Mutating a minibinder against Babesia glutaredoxin-1

The target is glutaredoxin-1 from Babesia, possibly a single domain of it.

Target sequence: METAEISAWINDHLAKSKVVVFSRSTCPYCVKASGILMGEAPSDVTIVDLDDNPNRPAIMEYFRETTGAATVPRVFIGGKFYGDCSKTVSTLQSGELRKALQNAGCHLK

Starting binder sequence: GEESFFRFLEFLAEEPGALSRALQNADREYEEMSEEEWEEHREFYREEIREYRRLARRNPNFSRFARRYLRMLEEALRKLERVMRRR

Co-folded model of the target and the binder:
Amino acid sequence: METAEISAWINDHLAKSKVVVFSRSTCPYCVKASGILMGEAPSDVTIVDLDDNPNRPAIMEYFRETTGAATVPRVFIGGKFYGDCSKTVSTLQSGELRKALQNAGCHLK
Amino acid sequence: GEESFFRFLEFLAEEPGALSRALQNADREYEEMSEEEWEEHREFYREEIREYRRLARRNPNFSRFARRYLRMLEEALRKLERVMRRR
């Protein structure tokens, strides 16, 4: 799959939900980050499962180039890259996560 | 603060299948992982268990919810270690 096609696919997901988590179901960091985000704004979170996606190597290389790492989770809030699990946890603790979700227009629980 | 984790723990308690589904898929994924990836996941589970045991001791209000998450983590660690032993 070409880079332009990968970018379009990702941006389509980002346009549909205020919070998007690119994830692998067996990754415990993904489970934790997704659970945190679902706990805060359950109606605004989409989890995009890459497990059986044949384009996963290309998607992960795109993330390496655009976000700095070919790892999951890749968390996006308001269409912008937010961070990984560590960022999600630390900003949950500080209160910055709720502010970011609020600024993106999420309905907070 | 510690209160911020309540919504996370409450979500897991209301949706216990999220981690169970991850465990059901994990056997295939764990069997195909490198030993380095196994150790990374093992270390995550061990650190998480230590942290949430500590949290549950410090704050009784979290005890019930933290206990459910701890059981999920312990089950995941046992499953991973079973796969590691077969290799």
């Amino acid at each position: 799959m070409e880079t332009a096609e990968i970018s379009a696919w990702i941006n389509d997901h980002l346009a549909k939900s205020k919070v998007v988590v690119f994830s692998r179901s067996t990754c415990p960091y993904c489970v934790k980050a997704s659970g945190i985000l679902m706990g805060e704004a359950p109606s605004d979170v989409t989890i995009v499962d890459l497990d059986d996606n044949p384009n996963r190597p290309a998607i992960m290389e795109y993330f390496r180039e655009t976000t700095g790492a070919a790892t999951v989770p890749r968390v996006f809030i308001g269409g912008k890259f937010y961070g990984d699990c560590s960022k999600t946890v630390s900003t949950l603790q500080s209160g910055e996560l709720r502010k970011a979700l609020q600024n993106a227009g999420c309905h907070l629980k | 603060g510690e209160e911020s984790f309540f919504r996370f723990l409450e979500f897991l308690a209301e949706e216990p299948g999220a981690l169970s589904r991850a465990l059901q898929n994990a056997d295939r994924e764990y069997e195909e992982m490198s030993e380095e990836e196994w150790e990374e996941h093992r270390e995550f589970y061990r650190e998480e268990i230590r942290e949430y045991r500590r949290l549950a001791r410090r704050n009784p209000n979290f005890s019930r919810f933290a206990r459910r998450y701890l059981r999920m983590l312990e089950e995941a660690l046992r499953k991973l270690e079973r796969v590691m032993r077969r290799r």

Every structure and binding outcome here comes from prediction, and none is measured.

The first step changes the binder by F11W and H41N. F11, in its first helix, lies against target G35 and M38, while H41, in its third, rests on target P28. What follows for predicted binding is impairment. Both new residues keep the same partners, so the contacts do not explain the loss, and neither mutation can be singled out. The starting design remains the parent sequence, the best so far and the basis for the next step.

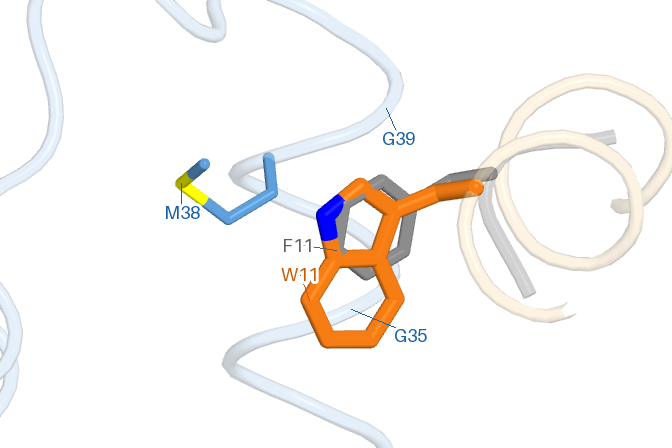
F11W near target G35, M38 and G39, with the old side chain gray, the new one orange and target residues blue. In every panel, a dashed line is a polar contact in that particular model; the description keeps to bonds found in a majority of the models.

Next comes F8W, at a first-helix position where phenylalanine covers target K32, G35 and I36. The variant probably binds far worse, according to the model, and is dropped. It can no longer be placed reliably on the target. Glycine leaves a shallow hollow on a helix surface, and the one at G35 may be too small for tryptophan's double ring.

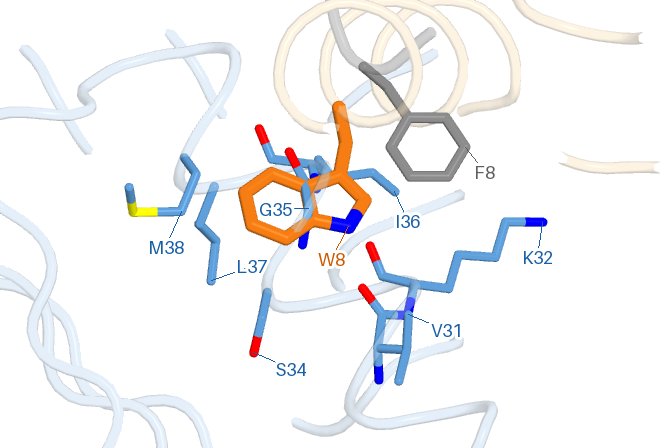
F8W laid onto the earlier design's pose, near target K32, G35 and I36.

S4W and F44S arrive together. Binder S4 touches target L92, and F44, in the third helix, sits against target P28 and Y29. Introducing the pair decreases predicted affinity, so the parent sequence stays. The variant's position is uncertain. Tryptophan could crowd L92, or serine could leave the proline and tyrosine rings uncovered.

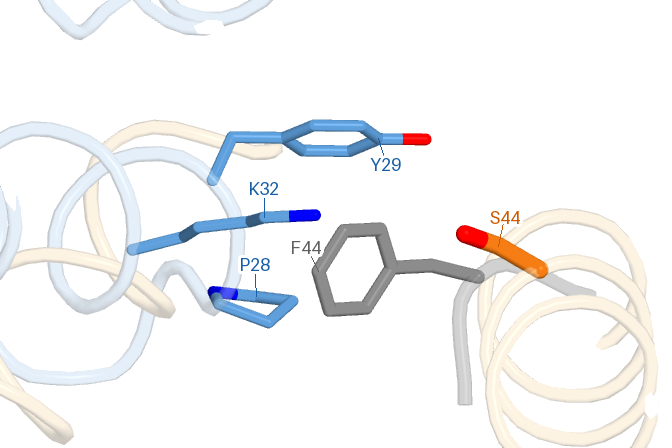
F44S laid onto the earlier design's pose, near target P28, Y29 and K32.

The binder is then changed by E48W. This third-helix glutamate lies along target K32 and forms a salt bridge with it. What follows for modelled binding is severe impairment, and the mutation is discarded. No dependable binding mode emerges. Tryptophan can lie against a lysine's carbon chain but cannot balance its charge, which may be what matters here.

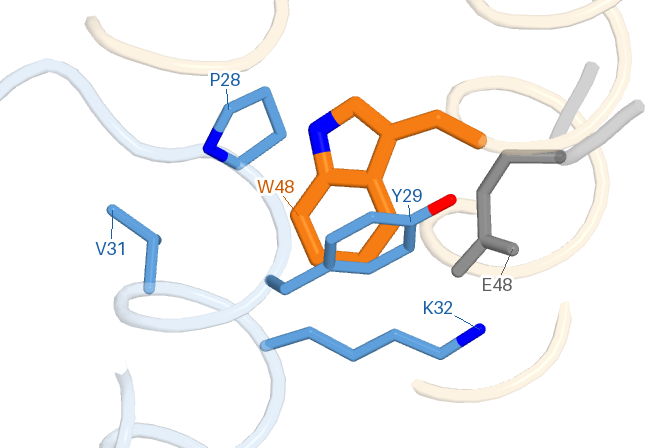
E48W near target P28, Y29, V31 and K32.

The next step combines E10D and F44Y. Binder E10 only grazes target K109, while F44 covers target P28 and Y29. The variant is expected to bind much worse and is set aside. The model cannot settle on a placement. Both mutations look conservative, but tyrosine's hydroxyl may not fit, and aspartate is less favorable in a helix than glutamate. Either could contribute.

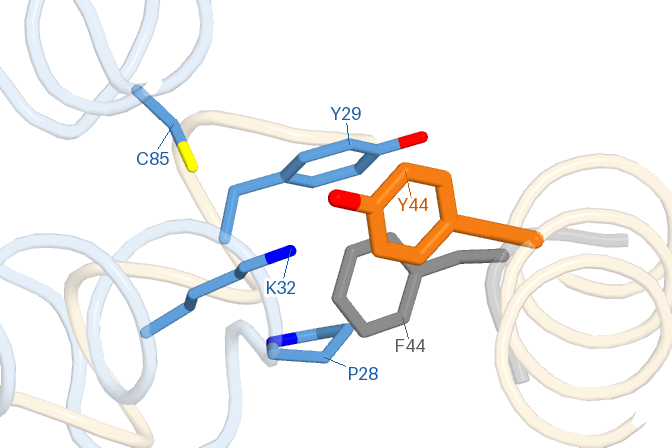
F44Y laid onto the earlier design's pose, near target P28, Y29, K32 and C85.

F8Y is paired with E40L. Binder F8 lies over target K32, G35 and I36, and binder E40, in the third helix, brushes target Y29. Introducing them sharply decreases predicted affinity, and neither is kept. The complex is again poorly defined. An enlarged ring at position 8 would fit the earlier difficulty with tryptophan, although E40L may share the blame.

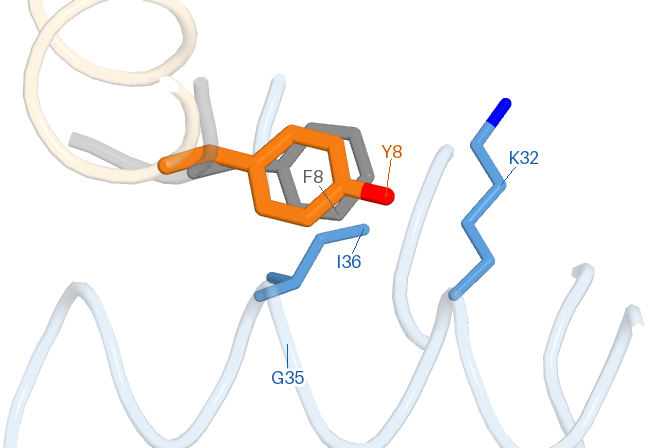
F8Y near target K32, G35 and I36.

Now the binder is changed by E48L, again replacing the salt-bridge partner of target K32. What follows for computed binding is heavy impairment, leaving the parent sequence in place. The variant has no trustworthy placement. Leucine is much closer to glutamate in size than tryptophan is, so the lost negative charge is a likelier common cause than bulk.

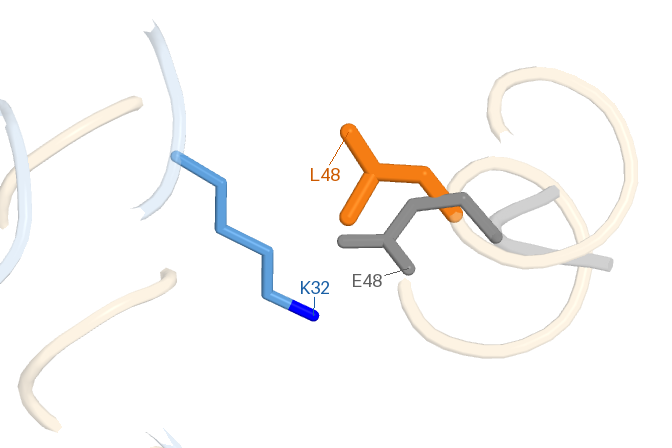
E48L laid onto the earlier design's pose, near target K32.

F44L alone replaces the binder ring that meets target P28 and Y29. The variant is predicted to bind far worse and is dropped. Its docking is unresolved. Leucine is hydrophobic too, but its branched shape probably cannot reproduce the flat face that phenylalanine offers to proline and tyrosine.

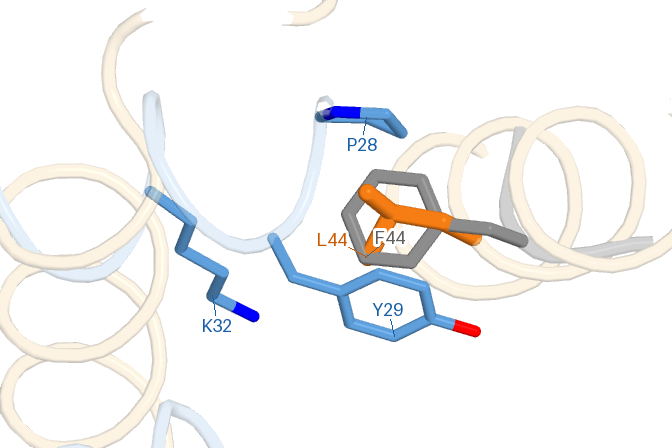
F44L laid onto the earlier design's pose, near target P28, Y29 and K32.

S4G and E40S come next. Binder S4 contacts target L92, and binder E40 only skims target Y29. Introducing the pair increases predicted affinity, and this variant becomes the parent sequence. Binder S40 now hydrogen bonds to target Y29, while G4 makes only glancing contact with target E40 and L92. Binder R7 stops packing against target E40 but keeps their salt bridge. The new hydrogen bond is a plausible source of the gain, though neither mutation is tested alone.

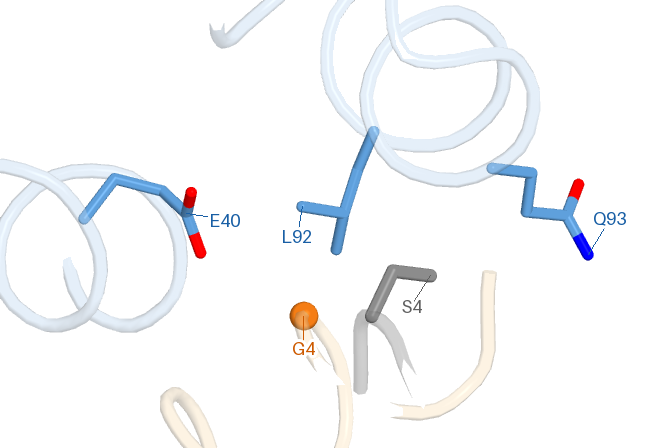
S4G near target E40, L92 and Q93.

The binder is next changed by F44W and E48W. In this parent sequence F44 reaches target K32 as well as P28 and Y29, and E48 still pairs with K32. What follows for predicted binding is severe impairment, so both are discarded. No reliable complex is found. E48W was already very damaging alone, so this step says little about tryptophan at position 44.

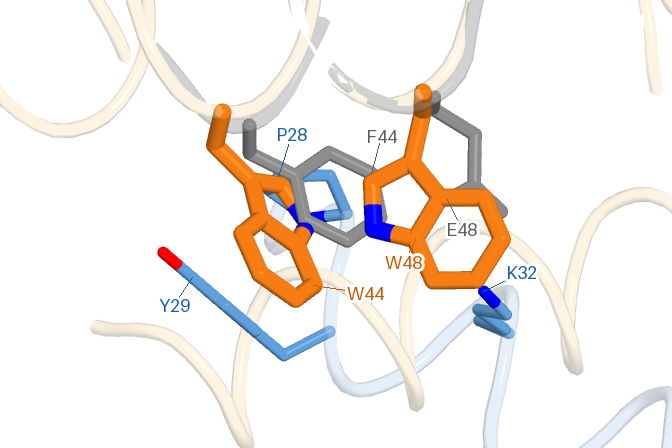
F44W and E48W laid onto the earlier design's pose, near target P28, Y29 and K32.

Y45L alters another third-helix residue that rests on target P28. The variant probably binds much worse, going by the prediction, and is not kept. Its position on the target is unclear. Aromatic faces stack well against proline, and leucine may lack the shape or reach to do the same.

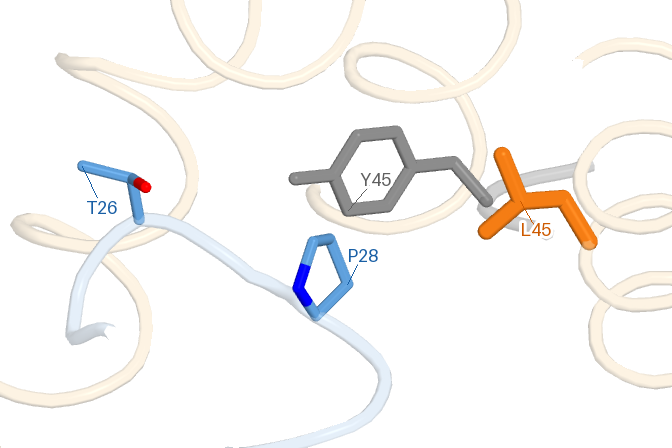
Y45L near target T26 and P28.

R7Y and E10R both fall in the first helix. Binder R7 touches target G39 and forms a salt bridge with target E40, though it also sits near the like-charged target R98. Binder E10 lies at the fringe of target K109. Introducing the pair greatly decreases expected affinity, and the parent sequence stands. The binder cannot be placed with confidence. Tyrosine gives up the salt bridge and the new arginine may repel K109, but their effects cannot be separated.

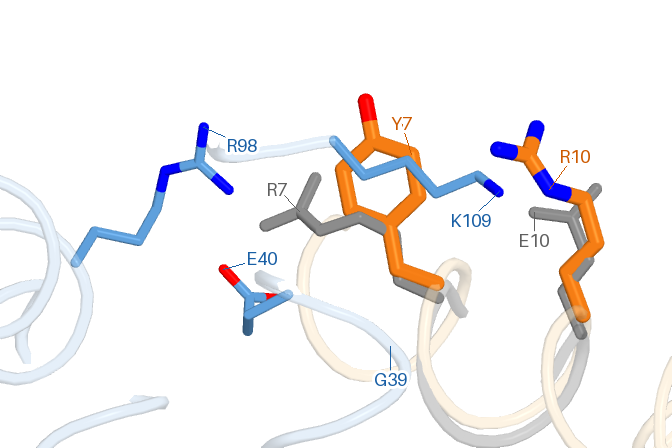
R7Y and E10R near target G39, E40, R98 and K109.

The binder is then changed by H41I, replacing the histidine against target P28. What follows for modelled binding is impairment, and the mutation is dropped. Isoleucine still touches P28, but neighboring binder S40 loses its hydrogen bond to target Y29. The histidine ring may seat this helix particularly well, which would also fit the earlier loss when H41N accompanied F11W.

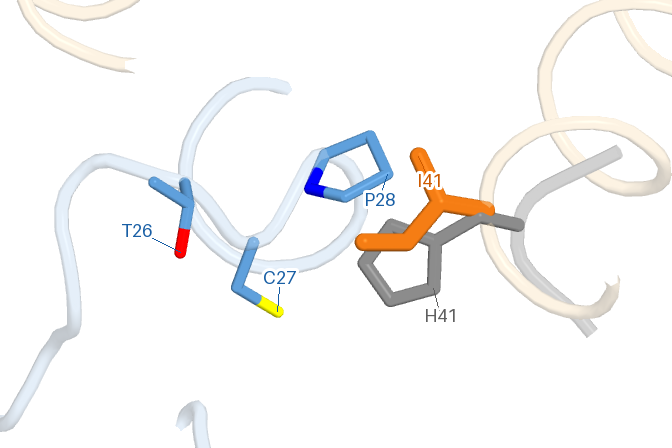
H41I near target T26, C27 and P28.

F44M revisits the binder ring covering target P28, Y29 and K32. The variant is computed to bind far worse and is set aside. It finds no convincing placement. With both leucine and methionine faring poorly on their own, the site seems to need phenylalanine's shape as well as its hydrophobicity.

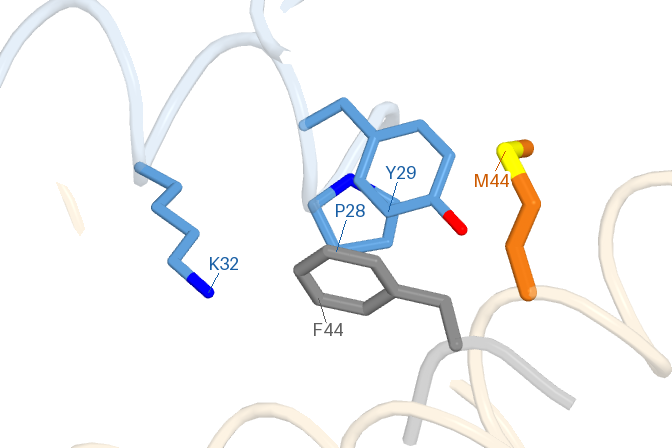
F44M near target P28, Y29 and K32.

F8M makes the same exchange at the binder position over target K32, G35 and I36. Introducing it increases predicted affinity, and it joins the parent sequence. Methionine keeps those partners, and binder R28, in the second helix, gains a salt bridge with target D52. A slim, flexible chain may settle into this hollow more easily than a ring, consistent with the poor showing of the variants carrying tryptophan or tyrosine here.

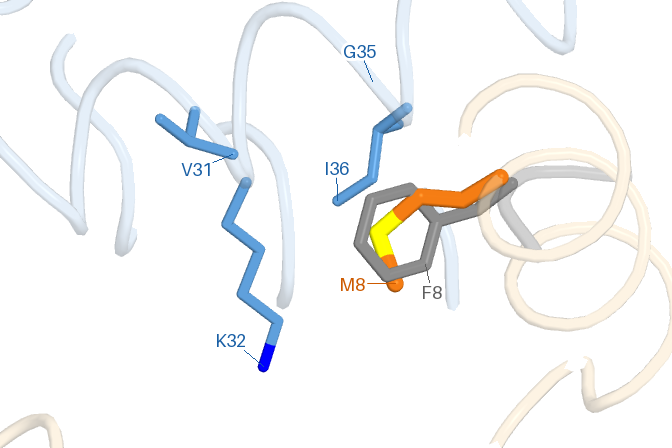
F8M near target V31, K32, G35 and I36.

The binder is next changed by E2N, in its opening loop, where the glutamate has no lasting target contact. What follows for predicted binding is no net effect, and the parent sequence is retained. Asparagine makes no steady contact either. Binder G1 loses its backbone hydrogen bonds to target L92 and Q93, which suggests that they contribute little.

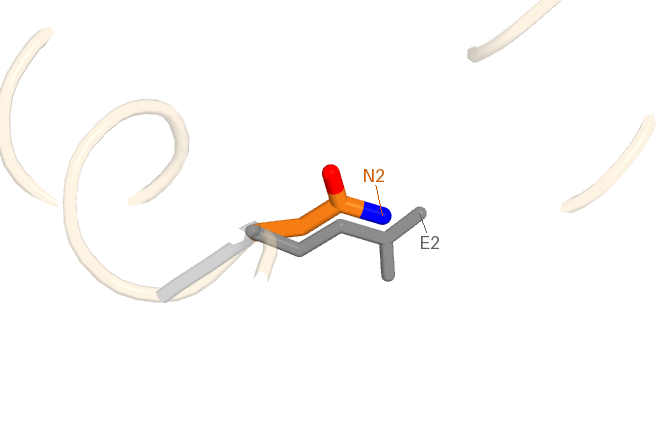
E2N, with no target residue close enough to be drawn.

R21Q changes a second-helix residue of the binder that only brushes target S25. The variant is expected to bind far worse and is discarded. Glutamine makes faint contact with target S25 and D49, which does not explain so large a loss. Arginine's positive charge may be useful near the target's acidic D49, D51 and D52, but that is conjecture.

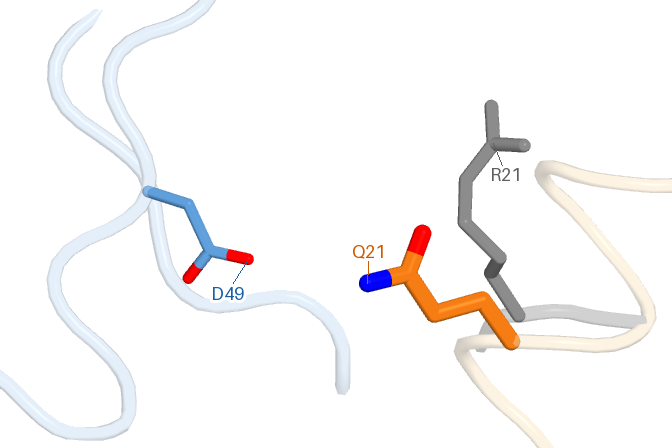
R21Q near target D49.

E29P and Y45R follow together. Binder E29, in the second helix, forms a salt bridge with target R24 and touches T26, with the like-charged D51 close by. Binder Y45 rests on target P28. Introducing the pair sharply decreases modelled affinity, and neither is kept. The binding mode becomes uncertain. Proline removes the charge and may disrupt the helix, while arginine, like leucine before it, takes an aromatic ring away from P28.

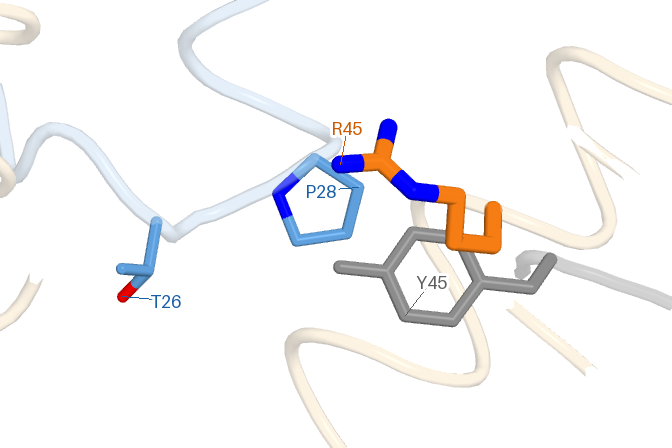
Y45R laid onto the earlier design's pose, near target T26 and P28.

The binder is changed by A18I, at a second-helix position where alanine has no steady contact with the target. What follows for predicted binding is strong enhancement, and the mutation is carried forward. Isoleucine reaches target V31 and I47, probably covering a hydrophobic patch that alanine is too short to use. Binder L12 takes over from F11 against target G35. Backbone hydrogen bonds from binder G1 to target L92 and from binder S40 to target Y29 disappear, apparently at a cost smaller than the gain.

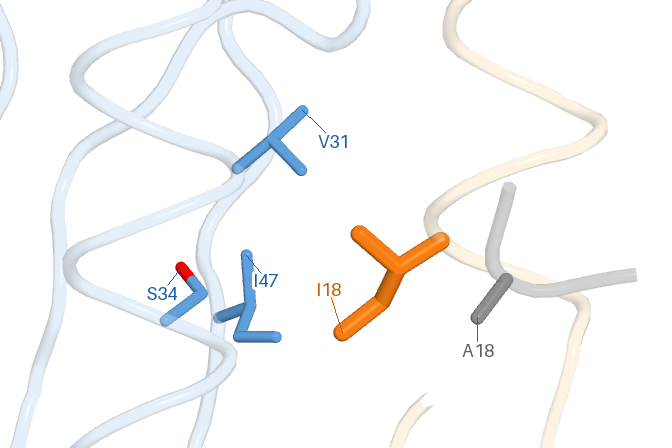
A18I near target V31, S34 and I47.

This variant, carrying S4G, F8M, A18I and E40S, is the best overall. Its modelled interface is confident, and it is predicted to bind far better than the starting design.

Final binder sequence: GEEGFFRMLEFLAEEPGILSRALQNADREYEEMSEEEWESHREFYREEIREYRRLARRNPNFSRFARRYLRMLEEALRKLERVMRRR

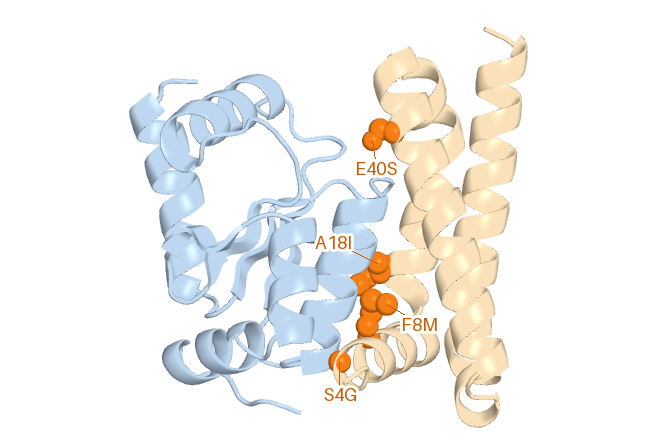
The whole final complex, with the target pale blue, the binder pale orange and side chains that differ from the start as orange spheres.

The predictions favor a binder that matches each hydrophobic patch on this target with a particular shape. Target V31 and I47 suit isoleucine at binder position 18, and the hollow by target K32, G35 and I36 suits flexible methionine at position 8. Around target P28 and Y29 they favor rings, namely binder H41, F44 and Y45. Binder F5 also covers target V89, L92 and Q93, and F11 and L12 cover M38 and G35, though these contacts are not tested individually.

Among polar residues, the predictions most clearly favor glutamate at binder position 48, opposite target K32, and arginine at position 21, whose role is unexplained. There is less direct support for serine at binder position 40, hydrogen bonded to target Y29, and for the salt bridges from binder R7, R28 and E29 to target E40, D52 and R24, respectively. The changes to avoid, by these predictions, are a bulkier ring at binder position 8, an aliphatic chain in place of the rings around target P28, and the loss of charge at binder position 21 or 48.